Side-chain swaps in a minibinder against a bacterial IS200/IS605 family transposase

Target transposase sequence: MKKKFATKGRSVSGLKAHLVLTTKYRCKVFTSDMLNELHDIFADLMEKWDGDLVEFNGEADHIHLLFQYHPDVPLSNLVNNLKSVSSRKLRQQFSEELDKIYSKNVVWNSSYFIASCGGVTINQLKKYIENQDRPAG

Starting binder sequence, 70 residues: RHEELERLLREARRAGTRRFSELIRRFEDYKRDPTEENEREYREAMERVVDNMNRLDKLEDEYLEELERQ

Backbone model:
């Protein structure tokens, strides 16, 4: 495993961020197997982004990530990638379970809470009225 | 109705900021000193955050539906 920061390239240190994602409608969706898979998915994605997953805590209706990321990374892009890939991979493995709960291909609440070093910010990736998308209602 | 939903959204967002700040503090306390009490405080702070996120999602859906009617 590479060092977590200051070992490659020109970055002196990585930034840390806390991210909380919730399931759509706060349904109790995640089984232990799903959470184990999410842990692996997010760890792999963080390495792909040249960062590191520091902490993963999950329950049936939410997850809490602490991760290191490179200062050049736009956090909104990173979060969108985490949500999109994890949703797709969960559906590939657990579609029968997920289809019982959601009528559409949605797992995550569109909003999320994130805080980076030095502060707390609610960054709601807005529900855009693009294509009239709404929660799987 | 439109103005009421905007007010409720603002209030819920402010509450979200406070609750998320508290969650981070409780998480840091738990990582520094992983007692059962600090774990409980972290879980309770997380519950308040998740409740607020669910409320925001519902309010945002109502707001978008109201805009589509206009």
């Amino acid at each position: 495993m590479k060092k977590k920061f200051a070992t490659k390239g020109r970055s002196v240190s990585g930034l840390k961020a806390h991210l909380v994602l919730t399931t759509k409608y706060r349904c109790k969706v995640f089984t232990s197997d799903m959470l184990n898979e999410l842990h692996d998915i997010f760890a792999d994605l963080m390495e792909k982004w040249d960062g590191d997953l520091v902490e993963f805590n999950g329950e049936a209706d939410h997850i809490h990530l602490l991760f290191q990321y490179h200062p050049d990374v736009p956090l909104s892009n990173l979060v969108n990638n985490l949500k999109s890939v994890s949703s797709r991979k969960l559906r590939q493995q657990f579609s029968e379970e997920l289809d019982k709960i959601y009528s559409k291909n949605v797992v995550w609440n569109s909003s999320y809470f994130i805080a980076s070093c030095g502060g707390v910010t609610i960054n709601q990736l807005k529900k855009y009225i693009e294509n009239q998308d709404r929660p799987a209602g | 109705r439109h103005e009421e939903l905007e007010r409720l959204l603002r209030e819920a967002r402010r509450a979200g900021t406070r609750r998320f700040s508290e969650l981070i503090r409780r998480f840091e306390d738990y990582k520094r000193d992983p007692t059962e009490e600090n774990e409980r405080e972290y879980r309770e702070a997380m519950e308040r955050v998740v409740d607020n996120m669910n409320r925001l999602d519902k309010l945002e859906d109502e707001y978008l539906e109201e805009l589509e009617r206009q």

The site centred on a strand surface of the target that included H18, V20, H62, H64 and F113, bordered by target loops carrying K24, R26 and N109. The binder covered the strands with F20, I24 and F27 from helix 1 and M46, V49, V50 and M53 from helix 2. Its acidic E47 and D51 paired with target R26, and its D57 with target K24.

All structures and outcomes here were computed by prediction, and none was confirmed by experiment. Each trial applied swaps to the incumbent, the best design so far. Below, target residues are labelled as such, and all others belong to the binder.

Trial 1, S21->I + V50->N + E68->H, was predicted to be very harmful. V50 had packed against target T22, R26 and H62; asparagine hydrogen-bonded to that histidine but lost the threonine. I21 gained packing on target V120, and H68 had no stable contact. Burying a polar amide was a plausible cost, although the swaps were not tested separately.

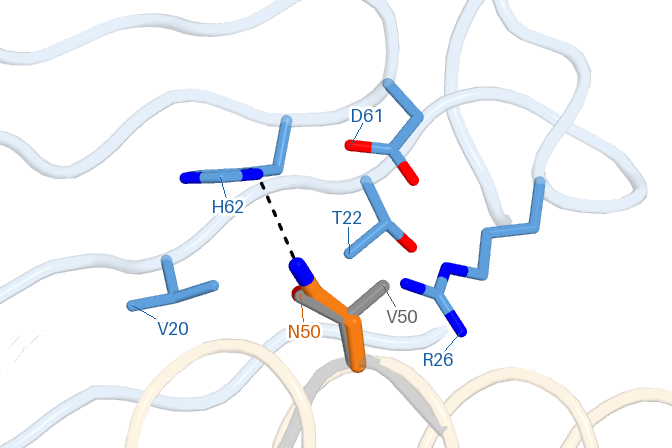
V50->N is shown near target T22, R26 and H62, with the old side chain gray, the new one orange and target residues blue. In every panel, a dashed line is a polar contact in that particular model; the text goes by what most predictions agree on, which may be fewer bonds.

The calculation disfavored trial 2, K31->H + N54->F + D57->Y. Salt bridges disappeared between K31 and target E55 and between D57 and target K24. F54 lay against target R26 and D61, while V50 lost its hold on target T22 and R26. The added aromatic packing apparently did not repay these losses.

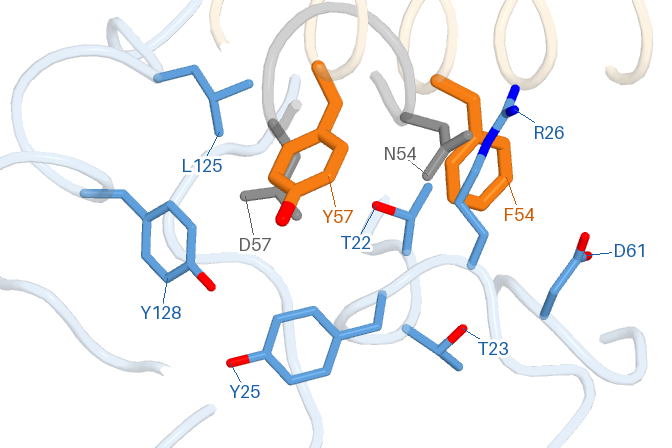
D57->Y and N54->F are shown with target T22, Y25, R26 and D61.

In trial 3, M53->I + E65->D was predicted to be harmless but offered no gain, and it was not kept. Isoleucine preserved the methionine's packing on target V20, T22 and F113 and added target S111, while giving up target L21, Y112 and a backbone hydrogen bond to target N109. Position 65 stayed off the interface. Position 53 thus seemed able to accept another aliphatic side chain.

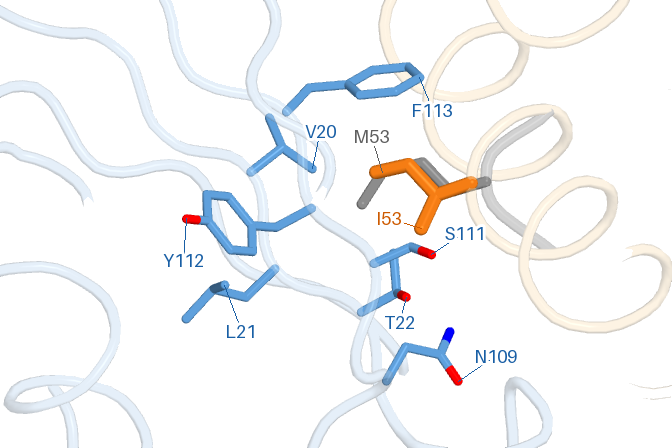
M53->I is shown among target V20, T22, S111 and F113.

Trial 4, M46->Q + D57->M, was strongly disfavored. M46 had rested on target V20, H62 and H64, and D57 had paired with target K24. The variant could not be placed reliably, so its contacts were unknown. Making a packing residue polar while removing an interface charge may have weakened both ends of that stretch of helix 2.

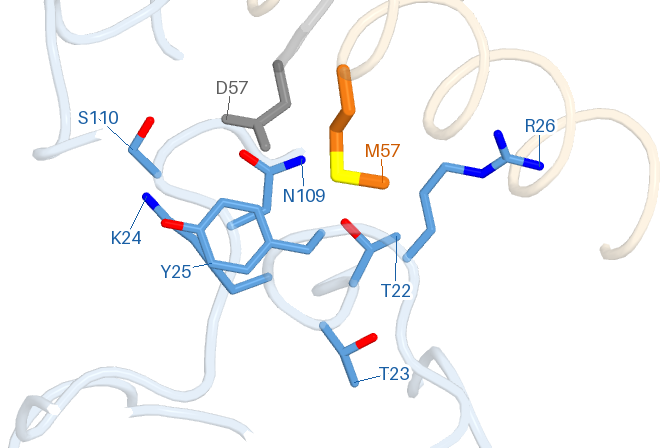
D57->M is shown with target K24, Y25 and N109.

A large harmful effect was predicted for trial 5, F27->M + E47->A. The F27 ring had spanned target H18, E55, H64 and L66, whereas methionine reached only target E55 and H64. Alanine removed the salt bridge to target R26, and the bridge from D57 to target K24 also lapsed. The loss of the broad ring, of the charge pairs, or of both could have been responsible.

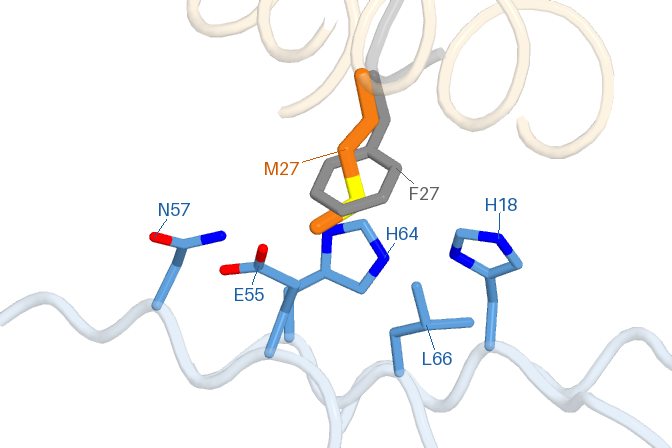
F27->M is shown against target H18, E55, H64 and L66.

Trial 6 introduced M53->Y + D57->Y, which the calculation heavily disfavored. Y53 retained much of the methionine's packing and hydrogen-bonded to the backbone of target V20 and F113, but Y57 lost the bridge to target K24 and only grazed target N109 and S110. The binder shifted, separating F27 from target L66 and V49 from target F113. The bulkier rings may not have fitted the original seating.

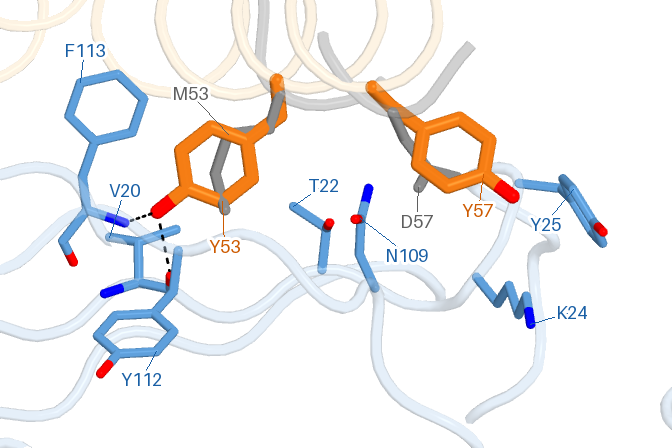
M53->Y and D57->Y are shown with target V20, K24, N109 and F113.

Trial 7, D57->N + D61->S, was predicted to be harmful. N57 traded the salt bridge with target K24 for hydrogen bonds to target N109 and S111, and S61 lost a marginal contact with the same lysine. M53 also slipped off target V20 and L21. Since asparagine is close to aspartate in size but neutral, the result suggested that negative charge mattered beside this loop.

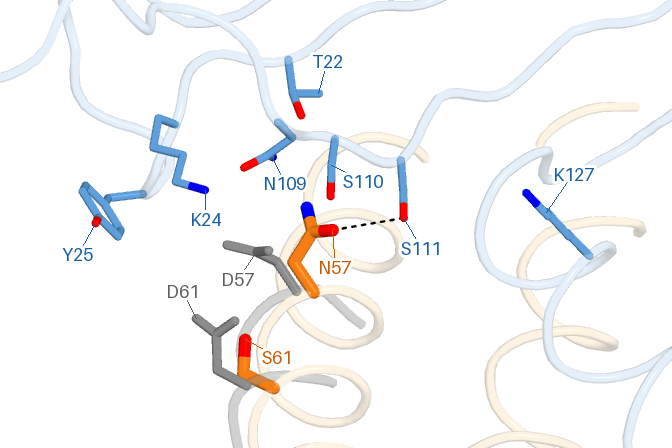
D57->N and D61->S are shown near target K24, N109 and S111.

Trial 8, R25->I + D57->E + D61->E, was predicted to be helpful, and all three swaps entered the incumbent. E57 kept the bridge to target K24 and the packing on target N109, and it now also packed on target Y25 and hydrogen-bonded to its backbone. E61 gained packing and a hydrogen bond with the same tyrosine. Position 25 had no stable contact before or after. Glutamate's extra methylene probably let the acids reach further along the loop without sacrificing charge.

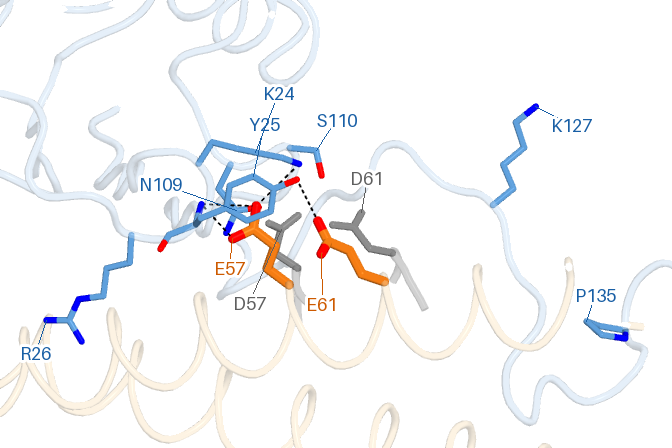
D57->E and D61->E are shown beside target K24, Y25 and N109.

The calculation strongly disfavored trial 9, E6->R + F20->W. E6 had been off the interface, whereas F20 had nestled among target H18, V20, F113, I114 and A115. No dependable binding arrangement emerged for the variant. The likeliest inference was that tryptophan was too large for this position.

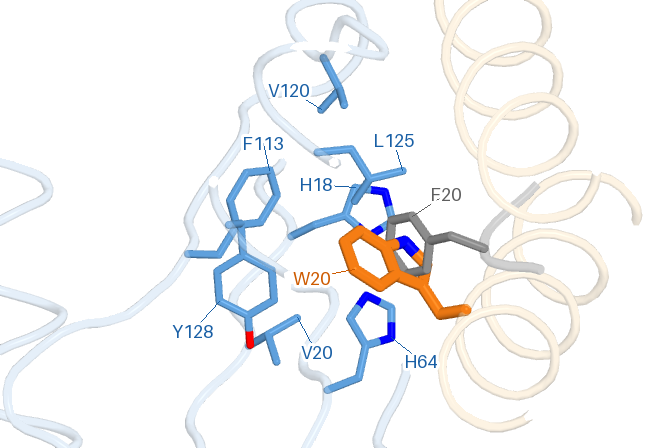
F20->W is shown with target H18, V20 and F113.

In trial 10, L9->H + E47->Q + E61->L was predicted to be very harmful. The swaps removed the charge that had paired with target R26 and the carboxylate that had hydrogen-bonded to target Y25. L9 had made no lasting target contact, though it might have supported the binder's own fold. The variant's placement was too uncertain for contacts to distinguish these possibilities.

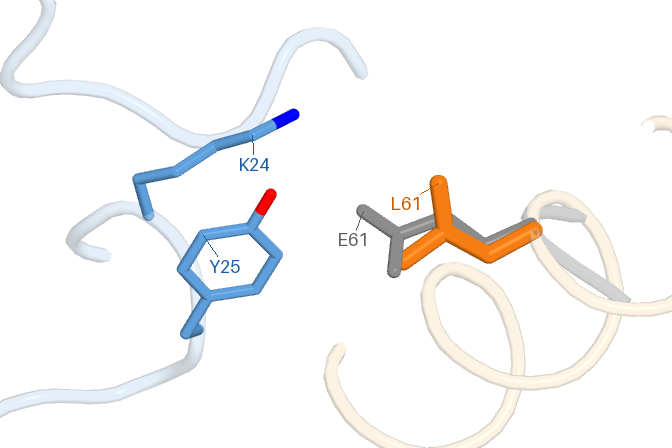
E61->L is shown near target K24 and Y25, with the variant laid onto the earlier design's pose.

Trial 11, R10->Y + K31->Q + M53->K, was disfavored by a wide margin. The binder adopted a different pose, with K53 on target V54, away from the methionine's place around target V20, T22 and F113. Q31 now met target F113, and position 10 remained out of contact. A charge at the largely nonpolar centre of the interface may have driven the rearrangement.

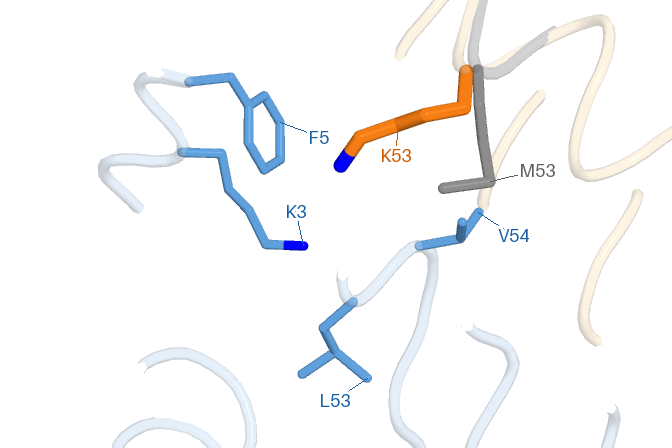
M53->K is shown with target K3, F5, L53 and V54, with the old binder laid onto the new pose.

For trial 12, I24->Y + E47->M + D51->Q, the predicted effect was severely harmful. Y24 packed on target H18 as isoleucine had, but neither M47 nor Q51 engaged target R26, which had formed a salt bridge with E47 and brushed D51. A new hydrogen bond from E28 to target H18 did not compensate. As in trials 5 and 10, loss of E47 was a suspect, though never an isolated one.

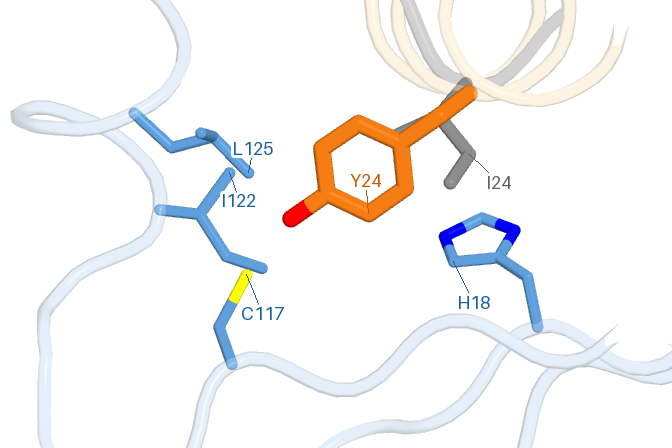
I24->Y is shown near target H18, I122 and L125, with the old binder laid onto the new pose.

The calculation favored trial 13, S21->M + K58->M, which became the incumbent. Neither old side chain had held a stable contact. M21 now packed on target I129, in a helix, and M58 on target Y25, alongside E57 and E61. These flexible nonpolar chains appeared to extend the interface at its edges, although their separate shares were unknown.

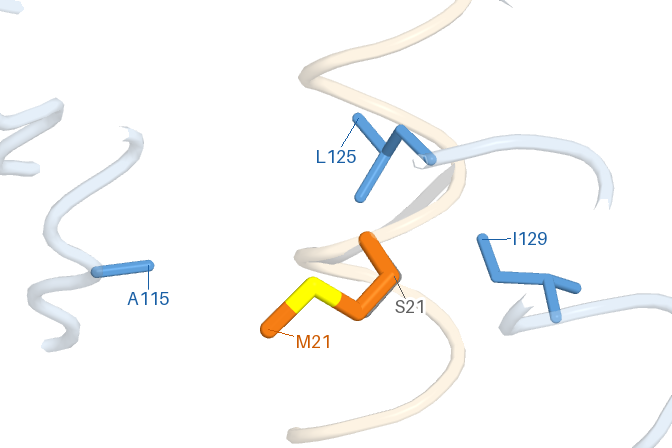
S21->M is shown with target A115, L125 and I129, with the old binder laid onto the new pose.

Trial 14, F20->L + V49->L + V50->L, came out neutral in the calculation, so the incumbent stood. L20 stayed on target F113, I114 and A115 but lost target H18 and V20, and L50 lost target T22. L49 kept target F113 and also reached target V20, possibly filling space that the phenylalanine had vacated.

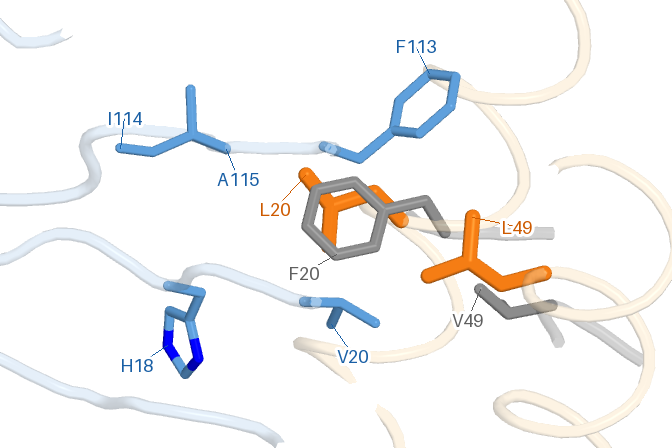
F20->L and V49->L are shown among target H18, V20, F113 and A115.

Trial 15, F20->L + V50->L, was predicted to be very harmful. The two leucines made the same contacts as in trial 14, while M58 and E61 lost their packing on target Y25. The two variants differed only at position 49, which isolated V49->L as the compensating swap in this background. Its reach to target V20 was the probable reason, suggesting that the two helices shared the job of covering that residue.

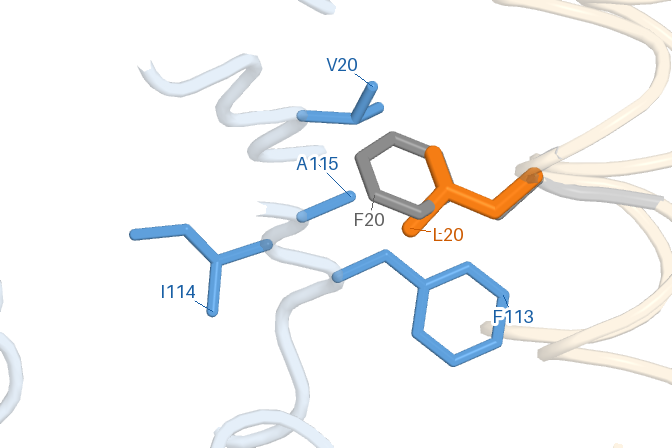
F20->L is shown with target V20, F113, I114 and A115, with the old binder laid onto the new pose.

In trial 16, E22->M + E60->K was disfavored. Position 22 only skimmed target I129 in either form, and K60 preserved the hydrogen bond to target S111. However, E57 turned toward target S110, losing its packing on target K24 and Y25 and its bond to the tyrosine's backbone. A new positive charge one helical turn away may have diverted it.

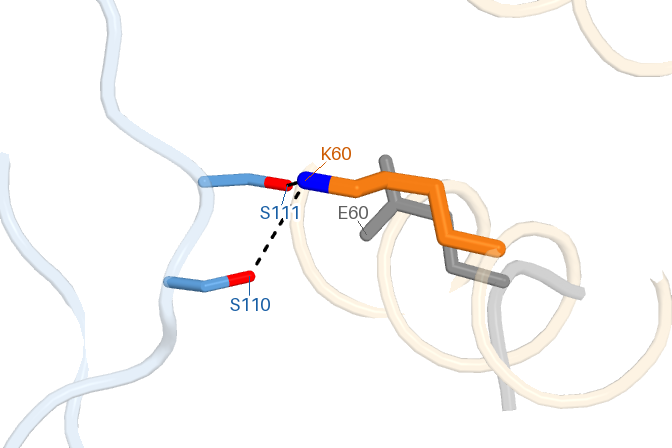
E60->K is shown beside target S110 and S111.

Trial 17 combined T17->S + F20->L + V50->L and was strongly disfavored. S17 made only glancing contact with target V120 and I122. L20 picked up target V120 but again left target H18 and V20, L50 again left target T22, and E57 withdrew from target Y25. Unlike the swap at position 49, T17->S did not rescue the leucine pair.

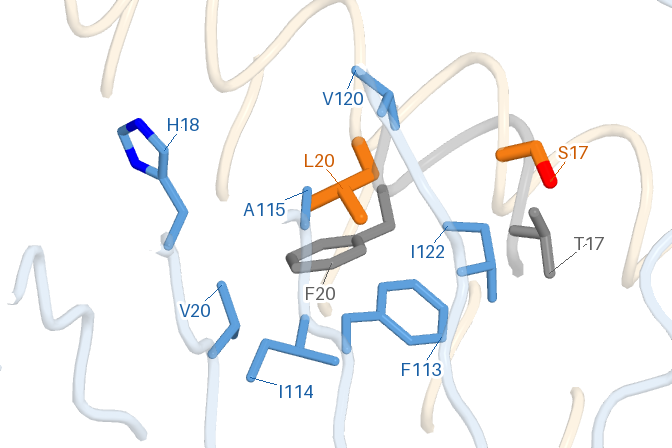
F20->L and T17->S are shown with target H18, V20, F113, V120 and I122.

Trial 18, M21->L + N54->W, was predicted to be harmless, with no advantage, and was not adopted. L21 retained target I129 and added target Y128, while W54 retained target R26 and added target Y25. The contacts did not explain why this wider packing brought no gain.

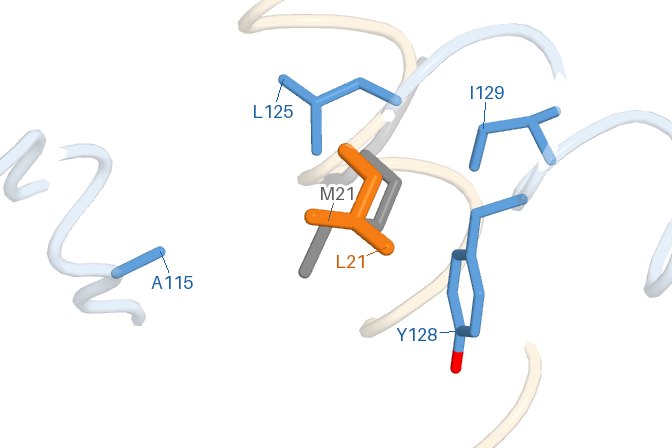
M21->L is shown near target L125, Y128 and I129.

The best design overall was that of trial 13, which carried S21->M + R25->I + D57->E + K58->M + D61->E and was favored over the start. In its confidently predicted interface, I25 packed on target K126 and I129, contacts it had lacked when introduced. D29 formed a salt bridge with target K126, and E61 joined E57 in pairing with target K24.

Final binder sequence: RHEELERLLREARRAGTRRFMELIIRFEDYKRDPTEENEREYREAMERVVDNMNRLEMLEEEYLEELERQ

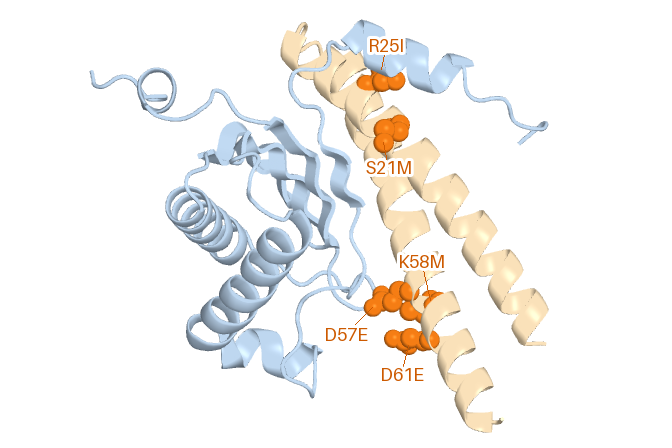
The whole final complex is shown with the target pale blue, the binder pale orange and the side chains that differ from the start as orange spheres.

For this target, the predictions favored a closely fitted nonpolar centre over the strands: phenylalanine at binder positions 20 and 27, methionine at 46, valine at 50, and methionine or isoleucine at 53. Leucines at 20 and 50 were tolerated together only with leucine at 49. Around that centre, the predictions favored an acid at 47 facing target R26, glutamates at 57 and 61 facing target K24 and Y25, methionine at 58 on that tyrosine, and nonpolar side chains at 21 and 25 toward target I129. They disfavored designs that put polar or charged residues at 46, 50 or 53, placed larger aromatics at 20, 24 or 53, removed the acid at 47 or 57, or set a lysine at 60. Because the swaps came in groups, most of these single-position preferences remained inferences.